A lone tyrosine sits on a loop beside a mostly helical site on the target, a tetracycline repressor-like C-terminal domain-containing protein from Streptomyces. The binder is a 113-residue nanobody. All structures and binding changes here are computed, not measured.

Target sequence: MLESGDGTTYPEPGTDPRAVITAFLRSLRHGLDNPATASALMALAAQADRDPGAAHALAKISEDRHHALNRLLEPSGTQISADDFAQLVGPVMFRRFLDRRPVTDATIDTVVTHWLTSTRQPDGLPS

Starting nanobody: QVQLQESGGGLVQAGGSLRLSCAASGNIFGINSMGWYRQAPGKEREFVAAIFSDGYTKYADSVKGRFTISRDNAKNTVYLQMNSLKPEDTAVYYCASWTWPYWGQGTQVTVSS

Folding the sequences together gives this model.
């Protein structure tokens, strides 16, 4: 049975990108723990090569999630590219669907720290 | 904070119709891709229908042709029109955001023969 309402704390906009991205990834982990949502998402993925509508739906889900994260990050002046977004969510998706091991807080912290120290630059300079 | 509120459930005879609503309040930019799910007693929760940010829709095979998902962006509300209801449609119906992991509280639909 699904819980009435979501007991998870939702991400809030903020000036500290580490806190915002961490909260976002924790919220994503929580949502993917719902088997019905996870199963529906994976059914779209399984159909995507043969069904342009399924591929389109996946793209829209990804775009909407990416846009939501950037809206949360506006107070910090941080903006995440599509490629960087994939780097942030990819480890969560991999753990949930492929290797099927827990997405721990340590996993999330590692992902966020790596992005902050190696790929994100306020002025866009290459590393 | 985002809140999802389902309504419109109830008791209906087989062959009848109901319209469910899922109204969102709070920070709403993450509700553009929404879905409906249902859970019957003693069964696993299953996907029913989804509407995506561009209006594309997907349905479970068991409801195609009978159920229609739609949205009213001005009201931040997603609808599930359920026609030709059958006793096997009896379940608690939940809405959820695909964009943010939001949950509705659920609304009971009971279809009697």
């Amino acid at each position: 049975m699904l819980e009435s309402g979501d007991g998870t704390t939702y991400p809030e906009p903020g000036t500290d990108p580490r806190a915002v991205i961490t909260a976002f990834l924790r919220s994503l982990r929580h949502g993917l723990d719902n088997p019905a949502t996870a199963s529906a998402l994976m059914a779209l993925a399984a159909q995507a090569d043969r069904d342009p509508g399924a591929a389109h739906a996946l793209a829209k889900i990804s775009e909407d999630r990416h846009h939501a994260l950037n809206r949360l990050l506006e107070p910090s002046g941080t903006q995440i590219s599509a490629d960087d977004f994939a780097q942030l969510v990819g480890p969560v998706m991999f753990r949930r669907f492929l290797d099927r091991r827990p997405v721990t807080d340590a996993t999330i912290d590692t992902v966020v720290t790596h992005w902050l120290t190696s790929t994100r630059q306020p002025d866009g300079l290459p590393s | 904070q985002v809140q999802l509120q389902e309504s419109g459930g109830g008791l209906v005879q087989a062959g009848g119709s109901l319209r469910l609503s899922c109204a969102a309040s709070g920070n709403i930019f993450g509700i553009n891709s929404m879905g409906w799910y249902r859970q019957a007693p003693g069964k696993e929760r299953e996907f029913v229908a989804a509407i995506f940010s561009d209006g594309y829709t997907k349905y479970a095979d068991s409801v195609k042709g009978r159920f229609t998902i739609s949205r009213d962006n001005a009201k931040n509300t997603v609808y599930l029109q359920m026609n030709s209801l059958k006793p096997e449609d009896t379940a608690v119906y939940y809405c959820a955001s695909w964009t943010w992991p939001y949950w509705g509280q659920g609304t009971q639909v009971t279809v009697s023969s």

Numbering runs sequentially along each chain, not by an antibody scheme, and residues are the binder's unless marked as the target's. Of the three binding loops, CDR1 meets target D64, A68 and R71, CDR2 lies around target A57, and CDR3 reaches from target L41 to that tyrosine, target Y10. Each step mutates the baseline, the best design so far.

## Step 1: CDR2 and position 102

Are S53->R, Y56->T and Y102->N predicted to compromise binding relative to the starting design?

Prediction: Yes, they compromise it, and the baseline stays.

In CDR2, R53 forms a salt bridge with target D64, which serine only grazes, while T56 trades packing on target G53 and A57 for a hydrogen bond to target H56. In CDR3, N102 still touches target Y10. The pose shifts and D54 loses target H56, but no single mutation can be blamed.

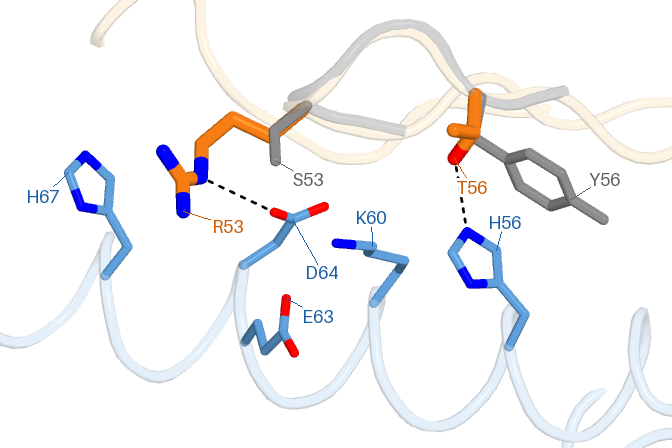
Y56->T and S53->R near target H56, D64 and H67, with the old binder laid onto the new pose, old side chains gray, new ones orange and target residues blue. Each close-up shows one of several predicted models, with close polar atoms joined by dashes; only those that persist from model to model count as bonds in the text.

## Step 2: The CDR2 aromatics

For F52->Y with Y56->W, which way does predicted binding move?

Prediction: Sharply downward, so neither is kept.

In the baseline, F52 rests on target L44, A57 and I61, and Y56 on target G53 and A57. The variant cannot be placed reliably. An added hydroxyl and a larger ring may fit this largely nonpolar surface poorly.

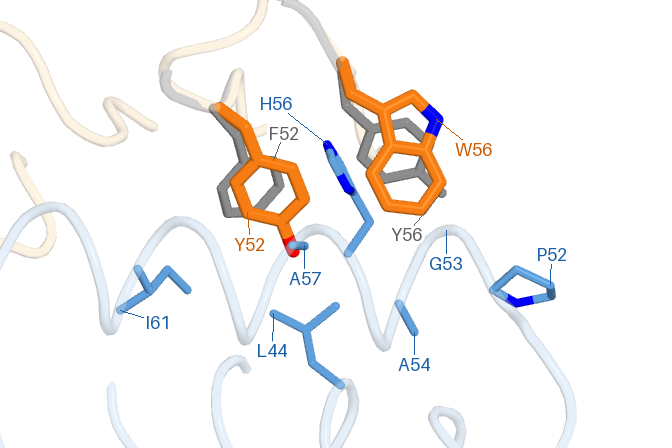
F52->Y and Y56->W laid onto the earlier pose, near target L44, G53, A57 and I61.

## Step 3: Positions 53 and 100

If the binder carries S53->G and W100->R, is binding expected to strengthen?

Prediction: No, it weakens greatly, and the baseline stands.

S53 contributes little contact, whereas W100 in CDR3 lies against target Y10, P11, A68 and L72. No dependable pose emerges. Charge in that hydrophobic patch is a plausible cause, though glycine could also loosen CDR2.

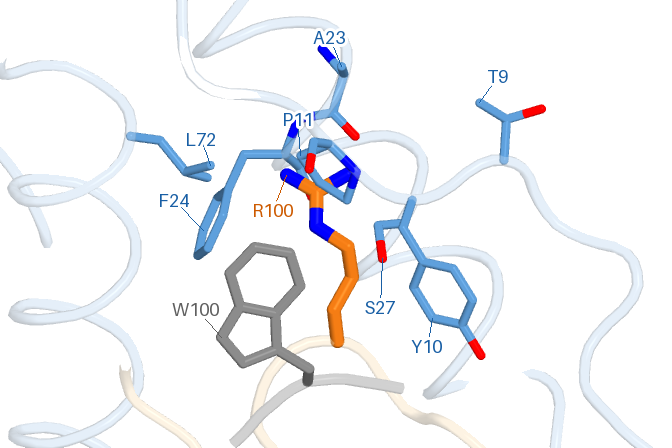
W100->R laid onto the earlier pose, near target Y10, P11, F24 and L72.

## Step 4: Position 99

Which is modelled to bind more tightly, the T99->I variant or the baseline?

Prediction: Neither; they look equivalent, and T99 stays.

Isoleucine preserves this CDR3 position's contact with target R65 and adds target D64. Elsewhere F52 gains target K60 while W98 loses target L41, so gains and losses may cancel.

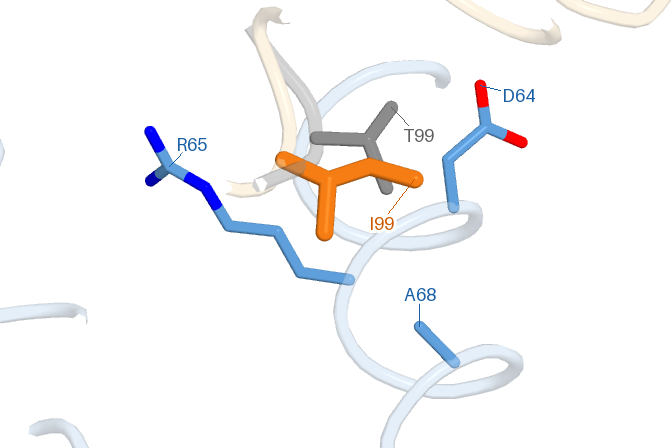
T99->I beside target D64, R65 and A68.

## Step 5: Positions 53, 100 and 101

Do S53->R, W100->F and P101->H compromise computed binding?

Prediction: No, they improve it, and all three enter the baseline.

R53 makes a salt bridge and a backbone hydrogen bond with target D64 and leans on target H67. F100 gives up target Y10, keeps the other hydrophobic contacts and adds a backbone hydrogen bond to target S27. H101 retains proline's contact with target G31. In the shifted pose, D54 also pairs with target K60. Matching charges along this helix plausibly help, though the mutations are not separated.

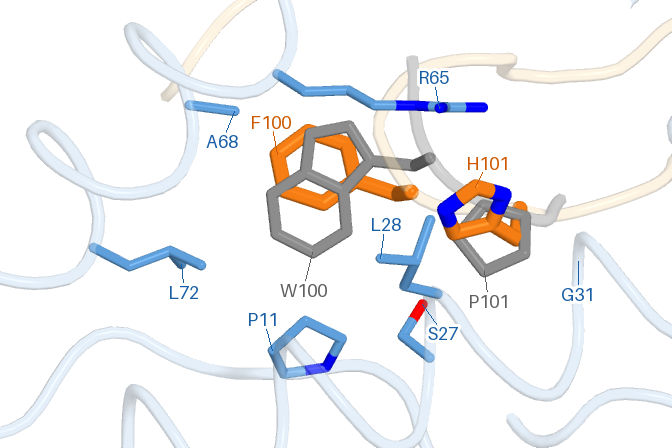
W100->F and P101->H among target P11, S27, G31, A68 and L72.

## Step 6: Position 56

In which direction does Y56->L move predicted binding?

Prediction: Downward, so Y56 remains.

Tyrosine hydrogen-bonds to the backbone of target G53 and touches target H56 and A57. Leucine holds only target H56. Its lack of a hydrogen-bonding group may explain the decline.

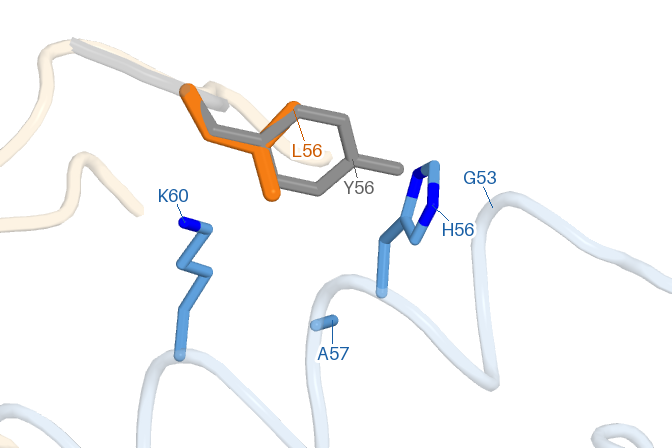
Y56->L beside target G53, H56 and A57.

## Step 7: The middle of CDR3

With T99->R, F100->N and H101->S, does modelled binding get stronger?

Prediction: No, it becomes far weaker, and all three are dropped.

The original residues cover target R65, the hydrophobic patch around target L72, and target G31. The variant's placement is uncertain. Repulsion between R99 and target R65 is one possibility, as is an altered loop shape.

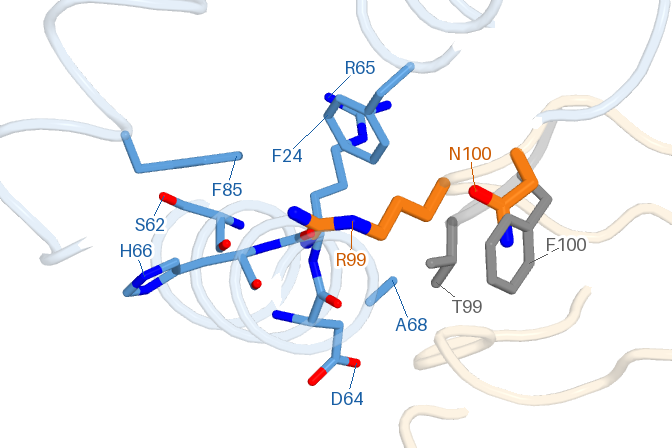
T99->R and F100->N laid onto the earlier pose, near target F24, D64, R65 and A68.

## Step 8: Positions 52 and 101

Which is predicted to bind more tightly, the baseline or the variant with F52->L and H101->P?

Prediction: The baseline, by a wide margin.

L52 keeps target A57 and K60 but loses phenylalanine's contact with target I61. P101 touches target G31, as histidine does. The binder shifts, and both S33 and R53 lose their bonds to target D64. The F52 ring may help hold CDR2 in position, though proline could contribute to the shift.

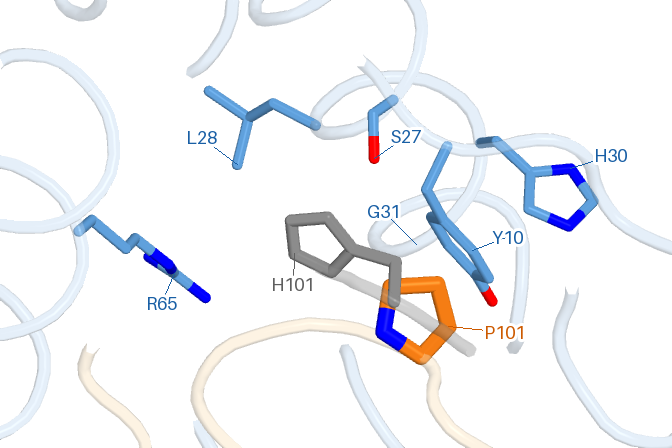
H101->P near target S27, L28 and G31.

## Step 9: Positions 100 and 102

Are F100->R and Y102->H expected to compromise binding?

Prediction: Yes, severely, and the baseline holds.

F100 sits against target P11, A68 and L72, and Y102 against target L2 and Y10. Making both more polar may cost nonpolar packing, but there is no trustworthy pose to show it.

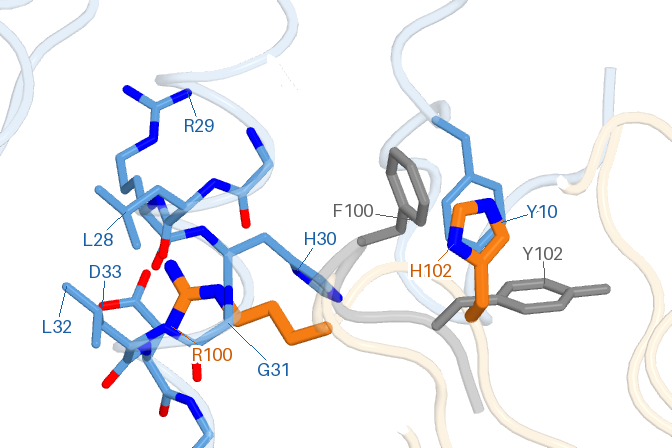
F100->R and Y102->H laid onto the earlier pose, near target Y10, S27 and G31.

## Step 10: Positions 32 and 100

For N32->Q with F100->Y, what is the direction of any computed change in binding?

Prediction: Steeply downward, so both are discarded.

N32 in CDR1 only brushes target D64, H67 and A68. Glutamine lengthens it, while tyrosine adds a hydroxyl to a ring in hydrophobic surroundings. With no reliable pose, contacts cannot explain so large an effect.

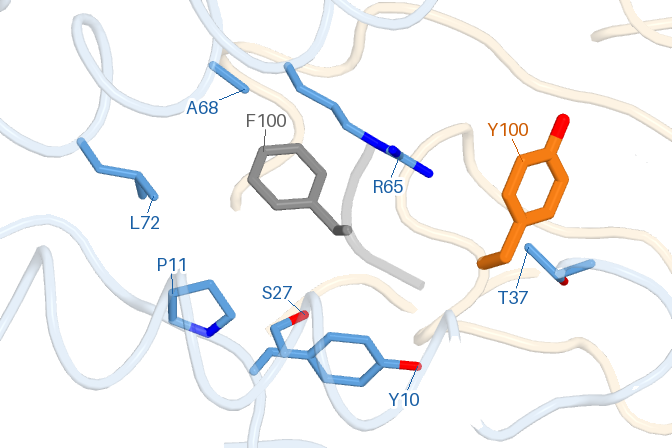
F100->Y laid onto the earlier pose, near target Y10, P11, A68 and L72.

## Step 11: Position 29

If the binder carries F29->W, does predicted binding strengthen?

Prediction: No, it stays about the same, and F29 is retained.

In CDR1, phenylalanine touches target P13 and R71, while tryptophan finds no lasting partner. The backbone bond from F100 to target S27 also disappears, suggesting that these contacts matter little.

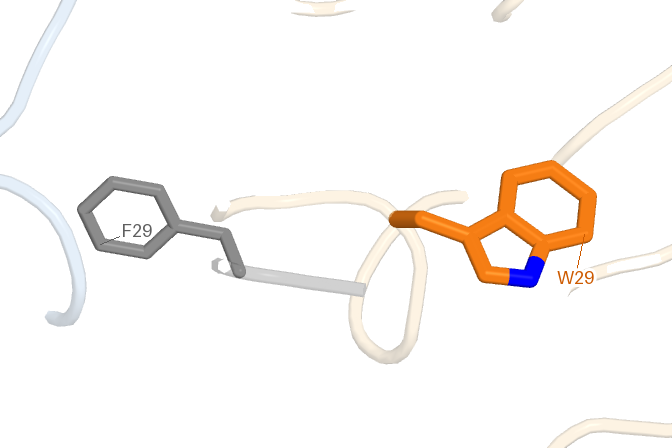
F29->W, with the old binder laid onto the new pose and no target residue close enough to draw.

## Step 12: Positions 32, 52 and 102

Which is expected to bind more tightly, the baseline or the variant with N32->D, F52->L and Y102->R?

Prediction: The baseline, by far.

The variant has no convincing pose, so explanations are tentative. D32 puts negative charge near target D64, L52 removes the ring lying on target I61, and R102 replaces an aromatic partner of target Y10.

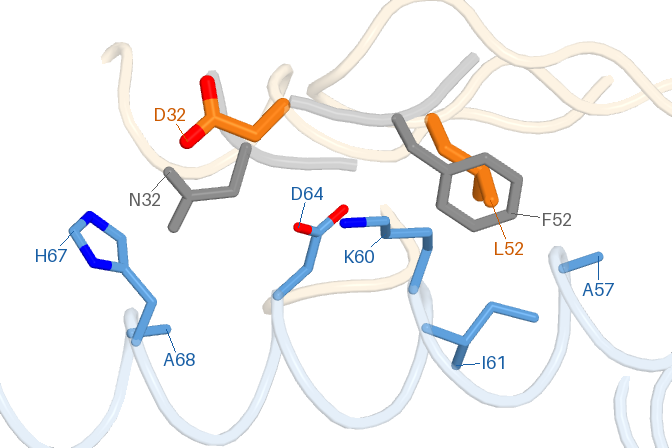
F52->L and N32->D near target A57, I61, D64 and H67.

## Step 13: Positions 29, 53 and 101

Do F29->T, R53->H and H101->W compromise modelled binding?

Prediction: Yes, heavily, and none is carried forward.

W101 spreads beyond target G31 to target L28, T37, L41, I61 and R65. However, T29 scarcely reaches the target, H53 loses arginine's bonds to target D64, and the shifted pose takes F47 and W98 off target A40. One residue's extra contacts apparently cannot offset the disruption elsewhere.

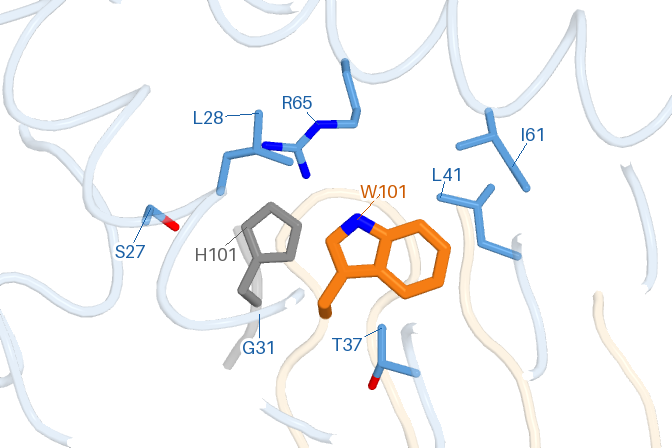
H101->W among target L28, G31, T37, L41, I61 and R65.

## Step 14: Isoleucine at 100

Which way does F100->I move predicted binding?

Prediction: Downward, so F100 stays.

Isoleucine leaves target P11, A68 and L72 for target Y10, keeping the backbone bond to target S27. H101 and Y102 gain backbone hydrogen bonds to target Y10. The branched side chain may suit this loop poorly, but the contacts alone do not settle why.

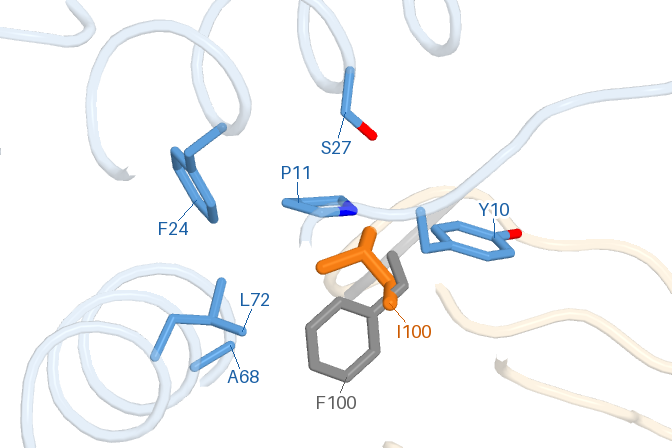
F100->I near target Y10, P11, S27, A68 and L72.

## Step 15: Positions 56 and 99

With Y56->T and T99->V, is binding expected to get stronger?

Prediction: Yes, it gets stronger, and both join the baseline.

T56 replaces tyrosine's hydrogen bond to target G53 with one to target H56, a bond leucine's side chain cannot make. V99 contacts target D64 as well as target R65, and K58 gains target A57. Neither mutation earns sole credit: T56 also appears in the losing combination of step 1, and the similar I99 is neutral in step 4.

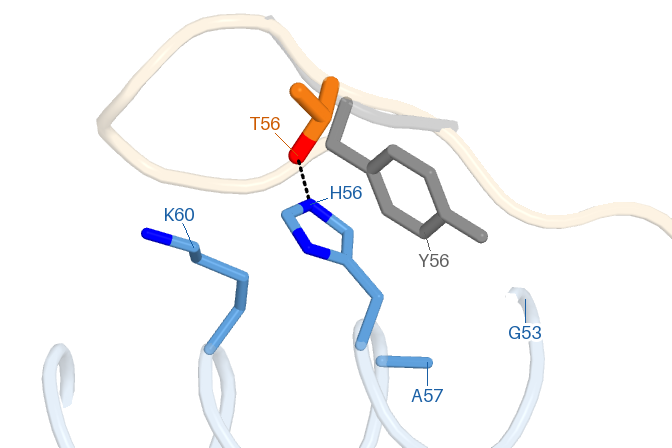
Y56->T beside target G53, H56, A57 and K60.

## Step 16: Positions 99 and 100

Which has the tighter computed binding, the baseline or the variant with V99->D and F100->R?

Prediction: The baseline, by a large margin.

V99 lies against target D64 and R65, and F100 now against target P11, F24, A68 and L72. The variant cannot be positioned with confidence. Aspartate may repel target D64, and arginine again brings charge to a nonpolar patch.

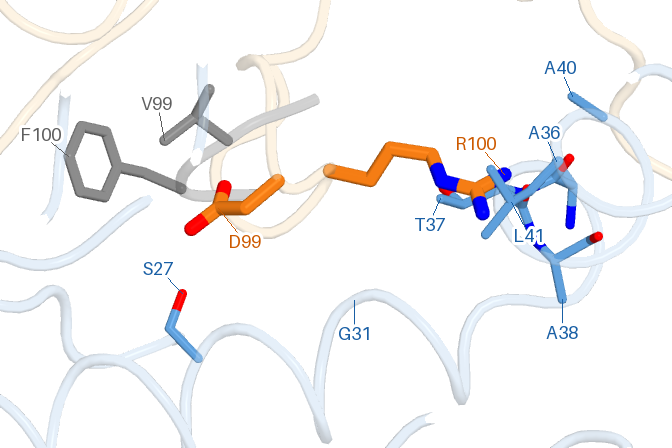
V99->D and F100->R laid onto the earlier pose, near target S27, G31, T37 and L41.

## Step 17: Serine at 100

Is F100->S predicted to compromise binding?

Prediction: No, it is an improvement, and S100 enters the baseline.

Serine gives up the hydrophobic patch and rests on target Y10. Y102 gains a hydrogen bond to the backbone of target Y10, and K58 reaches target G53. Isoleucine makes a similar move with the opposite outcome, so perhaps serine's small size or polarity lets CDR3 settle more comfortably against the target loop.

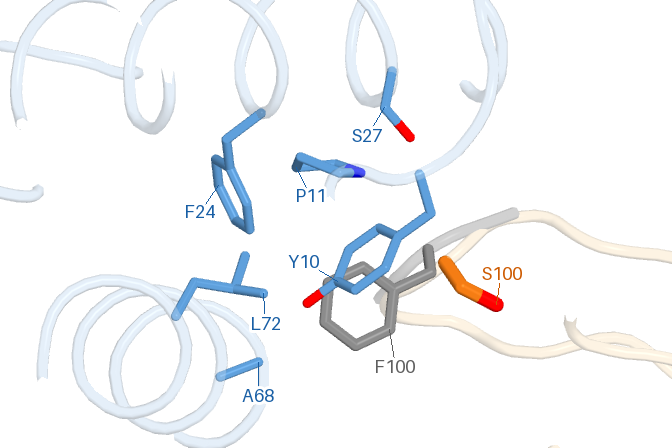
F100->S near target Y10, P11, F24, A68 and L72.

## Step 18: Position 98

For W98->F, in which direction does modelled binding change?

Prediction: Far downward, so W98 is kept.

Phenylalanine preserves the backbone hydrogen bond to target R65 but loses tryptophan's packing on target A40, L41 and I61. V99 and S100 also lose target Y10, and Y102 loses its hydrogen bond there. The larger ring system probably anchors CDR3.

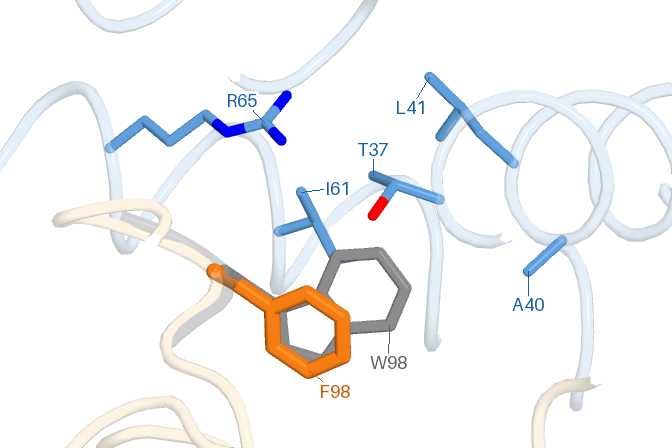
W98->F among target A40, L41, I61 and R65.

## Step 19: Position 53

If the binder carries R53->H, does predicted binding get stronger?

Prediction: No, it weakens greatly, and R53 stays.

Histidine still hydrogen-bonds to target D64 and touches target H67, but the salt bridge is gone. The pose shifts, taking framework residues Y37 and R45 off target A36. Histidine is shorter and mostly neutral, which suggests that arginine's charge or reach matters.

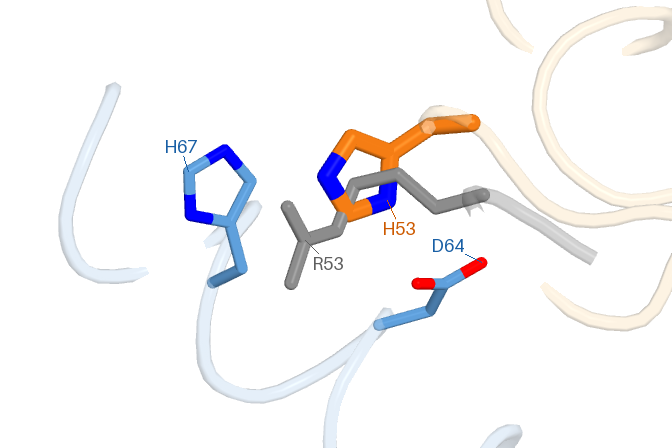
R53->H beside target D64 and H67.

## What does this target want from a binder?

The best design comes from step 17 and is predicted to bind far better than the start, with a confidently modelled interface. It carries S53->R, Y56->T, T99->V, W100->S and P101->H.

Final sequence: QVQLQESGGGLVQAGGSLRLSCAASGNIFGINSMGWYRQAPGKEREFVAAIFRDGTTKYADSVKGRFTISRDNAKNTVYLQMNSLKPEDTAVYYCASWVSHYWGQGTQVTVSS

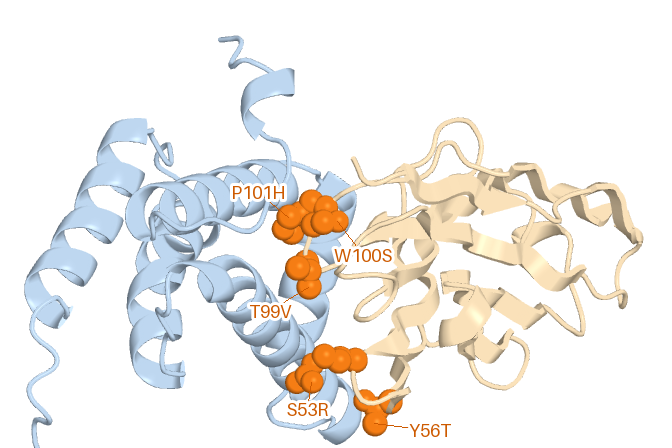
The whole final complex, with the target pale blue, the binder pale orange and side chains that differ from the start as orange spheres.

The predictions favor two anchors, each supported by a single mutation: tryptophan at 98 against target A40, L41 and I61, and arginine at 53 paired with target D64. Around them, S33 hydrogen-bonds to target D64, D54 pairs with target K60, and F52 covers target A57 and I61, though none of these three is tested alone.

They also favor a hydroxyl-bearing residue at 56, with threonine succeeding alongside a compact, nonpolar valine at 99. At 100, serine fares better than phenylalanine, joining Y102 against target Y10, while isoleucine fares worse. Position 29 tolerates tryptophan without benefit.

The predictions argue against shrinking W98, replacing R53 with histidine, or putting leucine at 56. Charged residues at 99 or 100 and replacements for F52 or Y102 also look best avoided, although that evidence comes only from combined mutations.